# Antibody Fv mutants against a DUF2732 family protein

An arginine, set beside a histidine on a helix, marks the site examined on the target, a DUF2732 family protein from Enterobacteriaceae. The binder was an antibody Fv. All structures and effects on binding came from computer modelling, and none was measured.

Target sequence: MAVRINHQRNTEQLNSLLTQARAEGKADAAVKYSSHIDGLIRHITNNELSGVEIVELLHQESRKLHESGLSYQQGAGL

Starting Fv: VH: QVQLQESGPGLVKPSQTLSLTCSFSGFSLSTSNAGVGWIRQPSGKGLEWLAHITRKDKKDYNPSLKSRLTISKDTSKNQVSLKITSVTAADTAVYFCARLDDIWNSFDSWGQGTLVTVSS VL: DIQMTQSTSSLSASVGDRVTITCRASQSIIAGLNWYQQKPGKAVKLLIYWTDELESGVPSRFSGSGSGTDYTLTISSLQQEDFATYFCQQGWDLPLTFGQGTKLEIK

Modelled complex:
Amino acid sequence: MAVRINHQRNTEQLNSLLTQARAEGKADAAVKYSSHIDGLIRHITNNELSGVEIVELLHQESRKLHESGLSYQQGAGL
Amino acid sequence: QVQLQESGPGLVKPSQTLSLTCSFSGFSLSTSNAGVGWIRQPSGKGLEWLAHITRKDKKDYNPSLKSRLTISKDTSKNQVSLKITSVTAADTAVYFCARLDDIWNSFDSWGQGTLVTVSS
Amino acid sequence: DIQMTQSTSSLSASVGDRVTITCRASQSIIAGLNWYQQKPGKAVKLLIYWTDELESGVPSRFSGSGSGTDYTLTISSLQQEDFATYFCQQGWDLPLTFGQGTKLEIK
Repeated sequence: MAVRINHQRNTEQLNSLLTQARAEGKADAAVKYSSHIDGLIRHITNNELSGVEIVELLHQESRKLHESGLSYQQGAGL
Repeated sequence: QVQLQESGPGLVKPSQTLSLTCSFSGFSLSTSNAGVGWIRQPSGKGLEWLAHITRKDKKDYNPSLKSRLTISKDTSKNQVSLKITSVTAADTAVYFCARLDDIWNSFDSWGQGTLVTVSS
Repeated sequence: DIQMTQSTSSLSASVGDRVTITCRASQSIIAGLNWYQQKPGKAVKLLIYWTDELESGVPSRFSGSGSGTDYTLTISSLQQEDFATYFCQQGWDLPLTFGQGTKLEIK
């Protein structure tokens, strides 16, 4: 009984820490994406990019983000 | 492979014009969103951005030196030049050229630098 | 103008140490912070751009973090080749400005 209750409490603490870690990870990613978008907006505005140039820029940045995500997945398995 | 190299006079007398040339390879200003910038470092001191130029001939200058600076490019020769007029001893420094990534305003490849001494 | 301050001009450490170098902006630069390494007789090298993006070919022991006005460069396990001077630079607004540098020396 006492050992079983303590095991449940430890499991609940672990799940709470994992939930908080996931939420913090999402918030960090959102801030990072926001800052990258702000940087792209600054670049587009300062250089008066055309619609075609903006589409090309966004494709290039999308591919860079995708490749970066694949690199983290390969390294995260450590 | 991206490479940049500075060339300059080594020694310049006060009140004269300092002329620097950056020759680069491995990228082109005619077809990229890259730029070339100039940064200097006085002996034992920090780095100071001077100017940069990009594909659309957009030029930006450090406002503290703007009246004395002229940046220009020769896209066919893959060269960027910087002129600094009316030099004084305060302009003695190592001068670097570097490739600008105009999206992030970062300098992702640098030359080795060239020392310019202003002395009578 | 946005002033960049590296409060520590010199830092002593040993191989294997975890090292943190700090940089403060006089106003928010919205993650627009880049890190460079300079060694005598060598070209200046970009390590990290836009706070935490690792430049190609830079070892993964280098990392960046921060937001707003406060930014850090971390070397997780210092190597012999990492003894150098480190500069931060803001790329958010003109004029582009550098910190004065932090020299990392052998203890």

Residues were numbered sequentially along each chain, not by an antibody scheme. Each mutant was made from and compared with the template, meaning the best design up to that point. The first template was the starting Fv, which could not be placed on the target with confidence.

## 1. Light-chain Gly91→Asp

Light-chain Gly91, in CDR-L3, had no assignable contacts and was changed to aspartate. The result was a predicted loss of binding. The mutant's placement was also uncertain, so no contact explained the result.

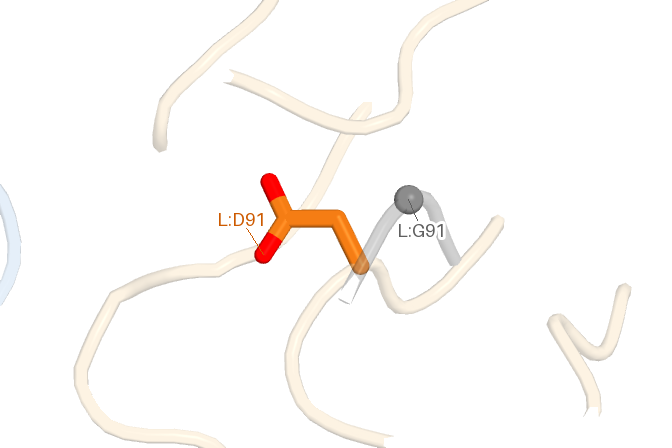
Light-chain Gly91→Asp, with no target residue near enough to draw; close-ups show the old side chain in gray, the new one in orange and target residues in blue. Only one of the repeated predictions is pictured each time, with dashes for its possible hydrogen bonds; the description keeps to bonds found in a majority of the models.

## 2. Light-chain Glu53→Met

Methionine replaced light-chain Glu53, a CDR-L2 residue whose partners in the template were unknown. A predicted loss followed. No reliable pose emerged, although the similar length of the two side chains suggested that the negative charge mattered.

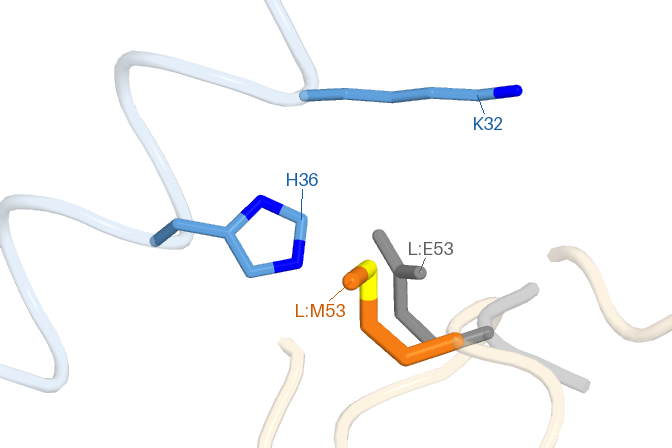
Light-chain Glu53→Met, with target Lys32 and His36.

## 3. Heavy-chain Arg55→Leu

In CDR-H2, heavy-chain Arg55, with no defined contacts, became leucine. Predicted binding was essentially unchanged, and the template was kept. The complex remained unresolved, with no sign that this position needed a positive charge.

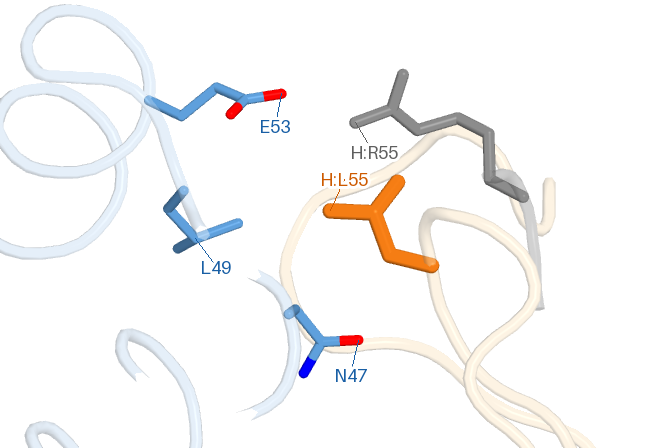
Heavy-chain Arg55→Leu, with target Asn47, Leu49 and Glu53.

## 4. Heavy-chain Lys56→Phe

The next CDR-H2 residue, heavy-chain Lys56, also lacked known partners and was exchanged for phenylalanine. This gave a predicted loss. A rigid ring had replaced a flexible, charged side chain, but the pose was too uncertain to show which difference counted.

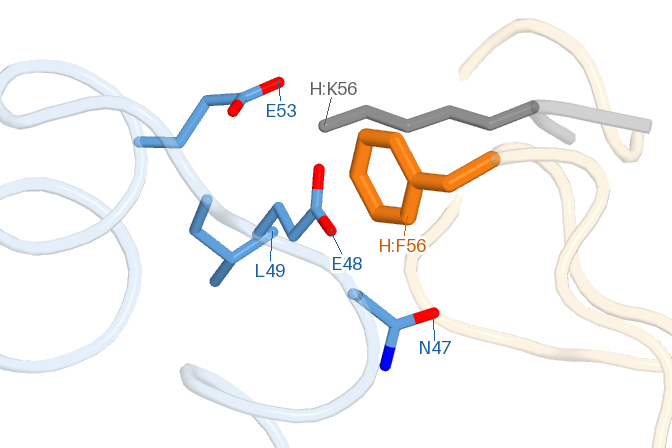
Heavy-chain Lys56→Phe, with target Asn47, Glu48, Leu49 and Glu53.

## 5. Heavy-chain Lys56→Gln

The same heavy-chain lysine was changed to glutamine, which is polar and flexible but neutral. The mutant showed a predicted loss and had no dependable pose. Both replacements at this position removed a positive charge, making that a plausible common cause.

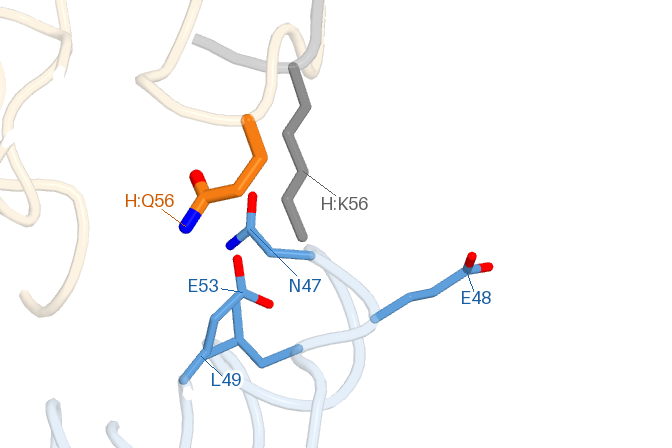
Heavy-chain Lys56→Gln, with target Asn47, Glu48, Leu49 and Glu53.

## 6. Heavy-chain Ile103→Tyr

Tyrosine took the place of heavy-chain Ile103 in CDR-H3, where the template's contacts were undetermined. The outcome was a predicted loss. The larger ring may have fitted poorly, though there was no trustworthy interface in which to check this.

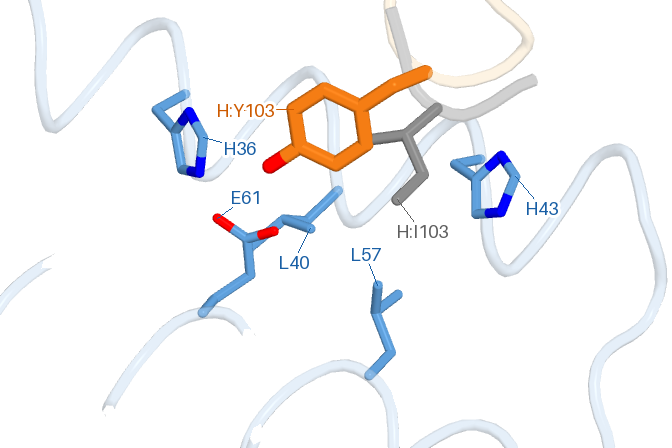
Heavy-chain Ile103→Tyr, with target His36, Leu40, His43, Leu57 and Glu61.

## 7. Heavy-chain Ile103→Phe

Heavy-chain Ile103 was next changed to phenylalanine, which lacks tyrosine's hydroxyl. It too produced a predicted loss, with the pose still unsettled. The two results pointed to aromatic size or shape, more than the hydroxyl, as the likely difficulty.

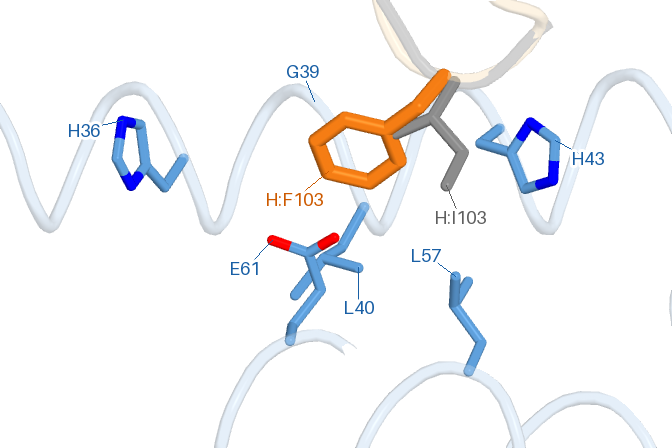
Heavy-chain Ile103→Phe, with target His36, Gly39, Leu40, His43, Leu57 and Glu61.

## 8. Light-chain Trp50→Tyr

Light-chain Trp50, a CDR-L2 residue without established contacts, was replaced by the smaller tyrosine. The exchange brought a predicted loss. Tryptophan's broader ring may have offered more packing surface, but the mutant's placement was too doubtful to confirm it.

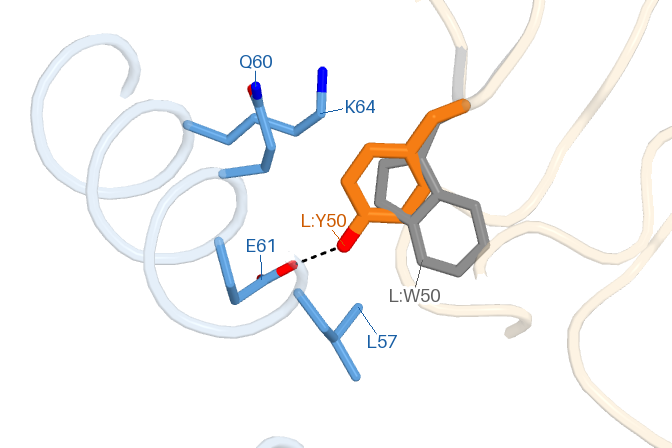
Light-chain Trp50→Tyr, with the old binder superimposed on the new pose and target Leu57, Gln60, Glu61 and Lys64 drawn.

## 9. Heavy-chain Asn105→Thr

Threonine was substituted for heavy-chain Asn105 in CDR-H3, whose partners were unknown. Neither a gain nor a loss was predicted, so the template stood. The two small polar residues seemed interchangeable in a complex that remained poorly defined.

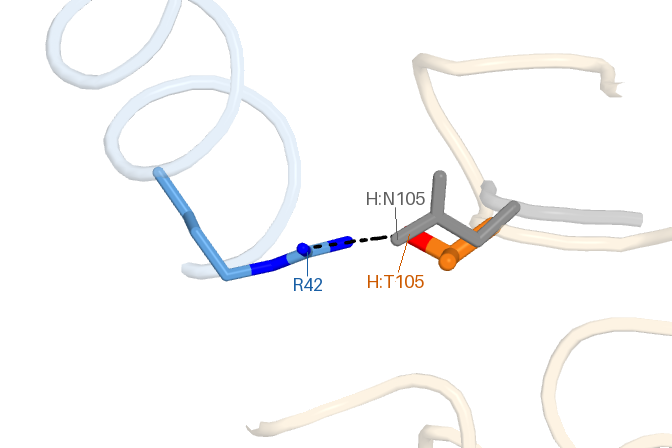
Heavy-chain Asn105→Thr, with target Arg42.

## 10. Heavy-chain Trp104→Asp

Heavy-chain Trp104, also in CDR-H3 and without assignable contacts, became aspartate. Predicted binding stayed about level, and the mutation was not kept. The aspartate found no consistent partner on the target. That such a drastic change cost so little suggested that the tryptophan had offered little net benefit.

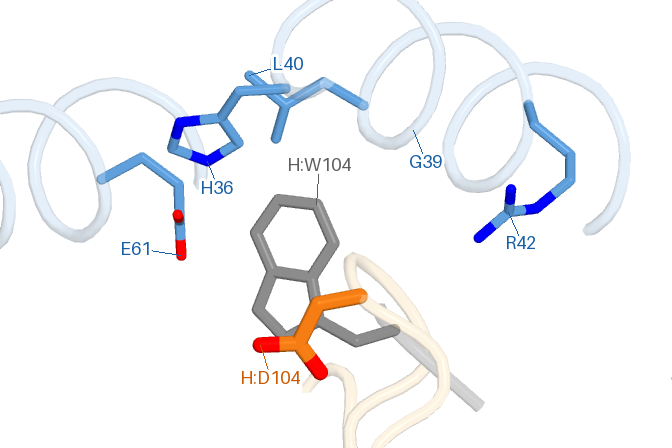
Heavy-chain Trp104→Asp, with target His36, Gly39, Leu40, Arg42 and Glu61.

## 11. Heavy-chain Trp104→Phe

The same heavy-chain tryptophan, its contacts still undefined, was replaced by phenylalanine. A large predicted gain resulted, and this mutant became the template.

The Fv now had a defined pose, in which heavy-chain Phe104 lay against target His36. Aromatic rings pack well against histidine, and a single ring probably fitted where tryptophan's fused rings were too bulky. Removing bulk was apparently not enough, since the short aspartate had brought no gain; the side chain also seemed to need enough reach to engage the target.

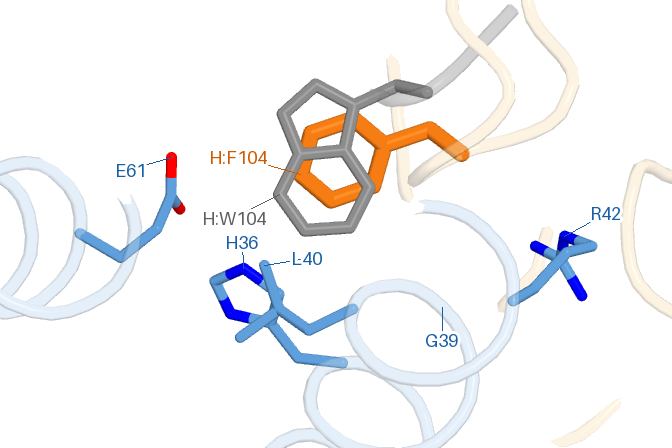
Heavy-chain Trp104→Phe, with target His36, Gly39, Leu40, Arg42 and Glu61.

## 12. Light-chain Trp92→Arg

Light-chain Trp92 in CDR-L3, which rested against target Ser35, was changed to arginine. The mutation gave a predicted gain and was carried forward with heavy-chain Phe104.

The arginine formed a salt bridge with target Asp38, while light-chain Trp50 lost its hydrogen bond to target Ser35. A long, positively charged side chain probably suited this polar, acidic patch of the helix better than a large aromatic one.

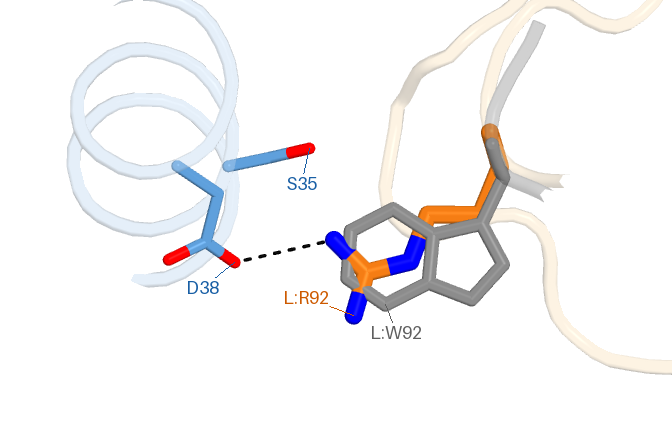
Light-chain Trp92→Arg, with target Ser35 and Asp38.

## 13. Heavy-chain Arg55→Tyr

Heavy-chain Arg55, which only grazed target Asn47, was exchanged for tyrosine. No appreciable change in binding was predicted, and the template was retained.

The tyrosine packed against target His43. Heavy-chain Thr54 gained a hydrogen bond to target Asn47, and light-chain Trp50 regained one to target Ser35. Heavy-chain Lys56 traded packing against target Glu48 for a salt bridge with target Glu53, while heavy-chain Asn33 lost its packing against target His43 and Asn47. These changes appeared to cancel, leaving the position as indifferent to tyrosine as it had been to leucine.

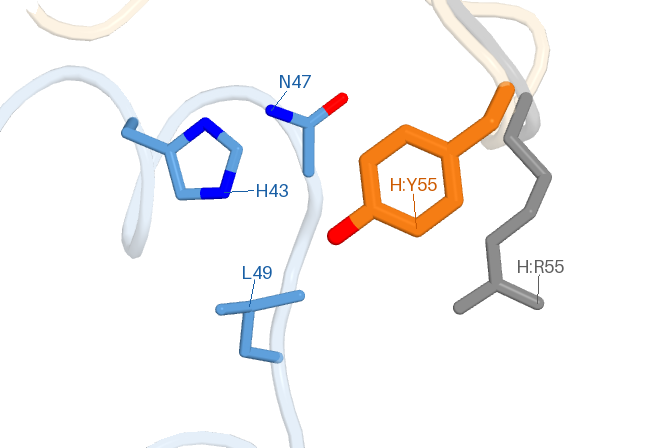
Heavy-chain Arg55→Tyr, with the old binder superimposed on the new pose and target His43, Asn47 and Leu49 drawn.

## 14. Light-chain Ile30→Arg

Arginine replaced light-chain Ile30 in CDR-L1, which touched target Val31 and Ser35 and had a backbone hydrogen bond to the latter. With a predicted gain, this mutant took over as the template.

The arginine kept those contacts and added a hydrogen bond to target Ser34 and a salt bridge with target Asp38. Its aliphatic stem probably stood in for isoleucine while its charged tip reached new partners. Light-chain Arg92 lost its own bridge to that aspartate, so the charge pairing changed hands. Farther off, heavy-chain Asn33 gained a backbone hydrogen bond to target Asn47.

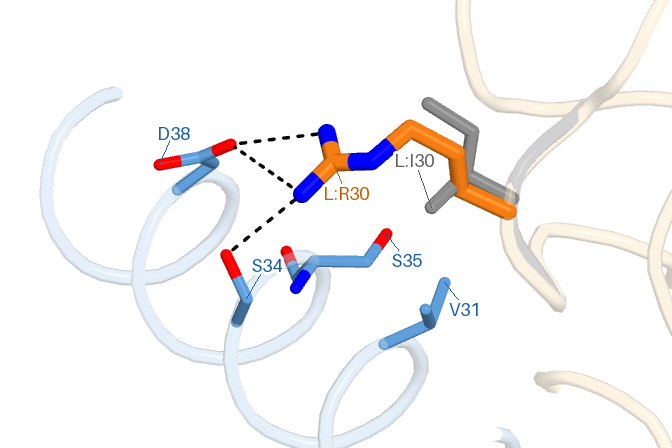
Light-chain Ile30→Arg, with target Val31, Ser34, Ser35 and Asp38.

## 15. Heavy-chain Asn33→Tyr

In CDR-H1, heavy-chain Asn33, which met target Asn47 through packing and a backbone hydrogen bond, became tyrosine. The mutant was predicted to bind about as well as the template and was not adopted.

The ring lay against target His43, Asn47 and Leu49, and the tyrosine hydrogen-bonded to target Glu53. The backbone bond was gone, however, which may have offset the broader contact.

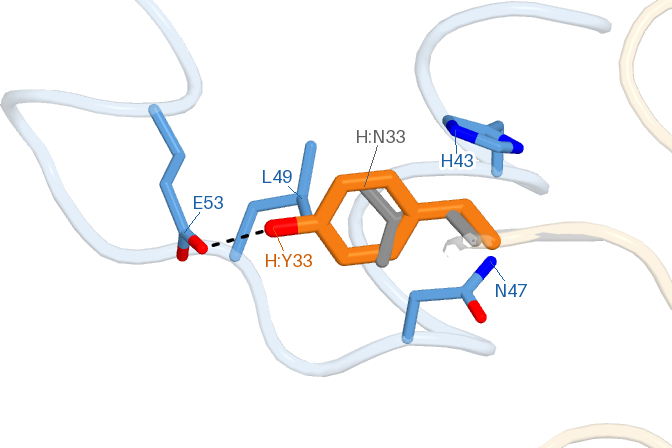
Heavy-chain Asn33→Tyr, with target His43, Asn47, Leu49 and Glu53.

## 16. Heavy-chain Ile103→Gln

Glutamine was placed at heavy-chain Ile103, which packed against target Gly39, Leu40 and His43 and made a backbone hydrogen bond to target Arg42. This led to a predicted loss.

Glutamine preserved those contacts and added a hydrogen bond to target His36. Heavy-chain Asp102 shifted its packing from target His43 to Asn46 and gained a hydrogen bond to target Asn47, while heavy-chain Asn33 lost its backbone bond there. Burying a polar amide against glycine and leucine probably cost more than the new bonds returned. With the earlier aromatic losses, this suggested a preference for a compact aliphatic side chain.

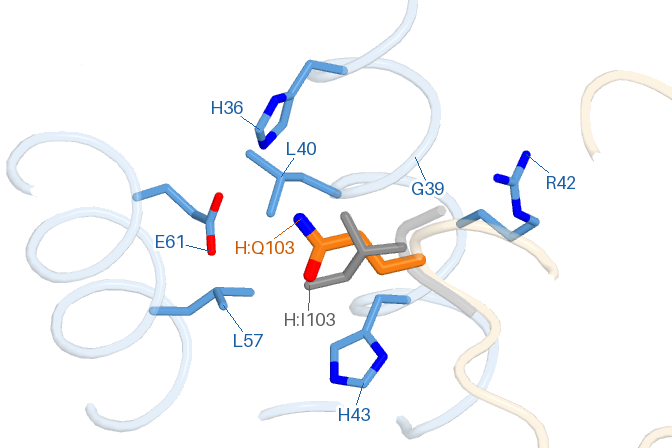
Heavy-chain Ile103→Gln, with target His36, Gly39, Leu40, Arg42, His43, Leu57 and Glu61.

## 17. Heavy-chain Phe104→Arg

Heavy-chain Phe104, the packing partner of target His36, was changed to arginine. Predicted binding held steady, and phenylalanine stayed in the template.

The arginine formed a salt bridge with target Glu61 but came close to the like charge of target Lys64. Light-chain Trp50 moved its packing from target Lys32 to His36, and light-chain Glu53 gained a hydrogen bond to target Ser68. Light-chain Arg30 and Ala31 lost packing against target Ser35 and Lys32, respectively. Arginine thus seemed to offer a comparable alternative, being slimmer than tryptophan and longer than aspartate.

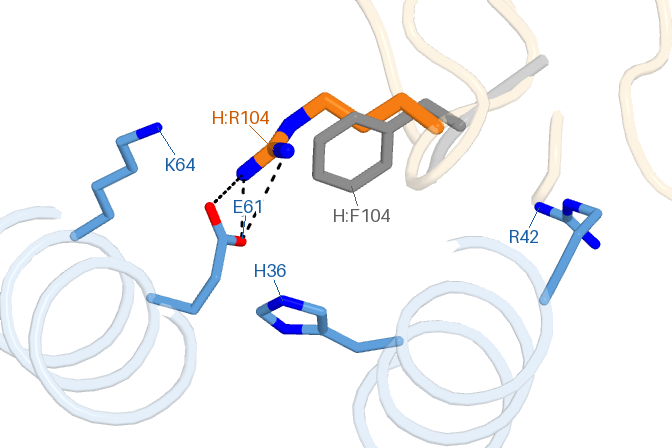
Heavy-chain Phe104→Arg, with target His36, Arg42, Glu61 and Lys64.

## 18. Heavy-chain Asp102→Lys

Lysine replaced heavy-chain Asp102 in CDR-H3. The aspartate had hydrogen-bonded to target His43 and Asn46, packed against that histidine and made a backbone hydrogen bond to target Arg42. The predicted loss was large.

Lysine kept the backbone bond and lay against target Arg42 and His43, but the other two hydrogen bonds disappeared and its positive charge sat near the arginine's. Repulsion and the missing bonds were the likely causes. Elsewhere, heavy-chain Arg55 gained a salt bridge with target Glu53, and light-chain Asp52 lost its hydrogen bond to target Tyr72.

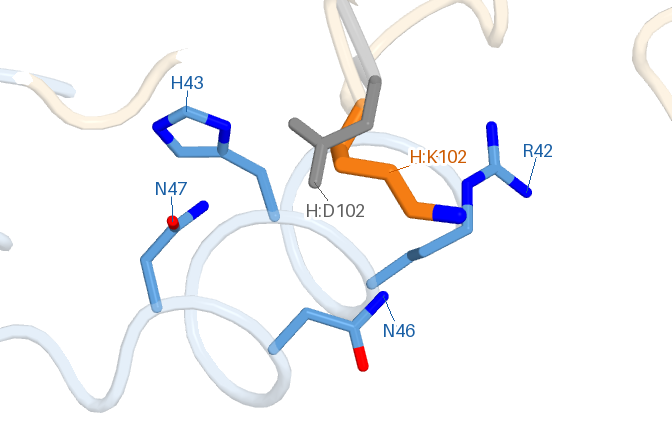
Heavy-chain Asp102→Lys, with target Arg42, His43, Asn46 and Asn47.

## The final design

The best design of the series carried heavy-chain Trp104→Phe + light-chain Trp92→Arg + light-chain Ile30→Arg. It showed a large predicted gain over the starting Fv, and its interface was modelled with moderate confidence.

Final Fv: VH: QVQLQESGPGLVKPSQTLSLTCSFSGFSLSTSNAGVGWIRQPSGKGLEWLAHITRKDKKDYNPSLKSRLTISKDTSKNQVSLKITSVTAADTAVYFCARLDDIFNSFDSWGQGTLVTVSS VL: DIQMTQSTSSLSASVGDRVTITCRASQSIRAGLNWYQQKPGKAVKLLIYWTDELESGVPSRFSGSGSGTDYTLTISSLQQEDFATYFCQQGRDLPLTFGQGTKLEIK

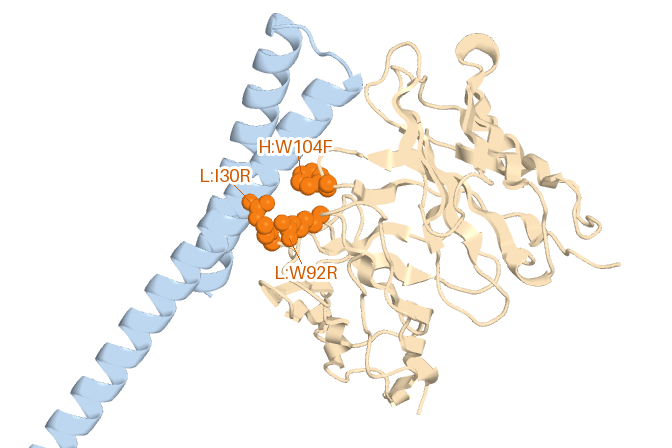
The whole final complex, with the target in pale blue, the binder in pale orange and the side chains that differ from the start as orange spheres.

## What the target wants from a binder

The predictions favored an interface carried by three consecutive CDR-H3 residues. Heavy-chain position 102 suited an aspartate, bonding to target His43 and Asn46 beside target Arg42. Heavy-chain position 103 suited a compact hydrophobic isoleucine over target Gly39 and Leu40. Heavy-chain position 104 accepted either phenylalanine against target His36 or arginine reaching target Glu61.

On the light chain, the predictions favored complementary charges. Arginine at light-chain position 30 combined packing with a salt bridge to target Asp38. Arginine at light-chain position 92 had also helped, though its value after losing that bridge was untested. Light-chain Asp52 and Glu53 paired with target Lys32, against which light-chain Ala31 and Trp50 packed.

The predictions disfavored lysine at heavy-chain position 102 most strongly among changes to the refined template. They also disfavored aromatic residues or glutamine at heavy-chain position 103, and tryptophan or aspartate at heavy-chain position 104. Heavy-chain Lys56 and light-chain Trp50, Glu53 and Gly91 fared better than their replacements, although those comparisons lacked a reliable pose. Heavy-chain positions 33 and 55 tolerated change, but new contacts there brought no predicted gain.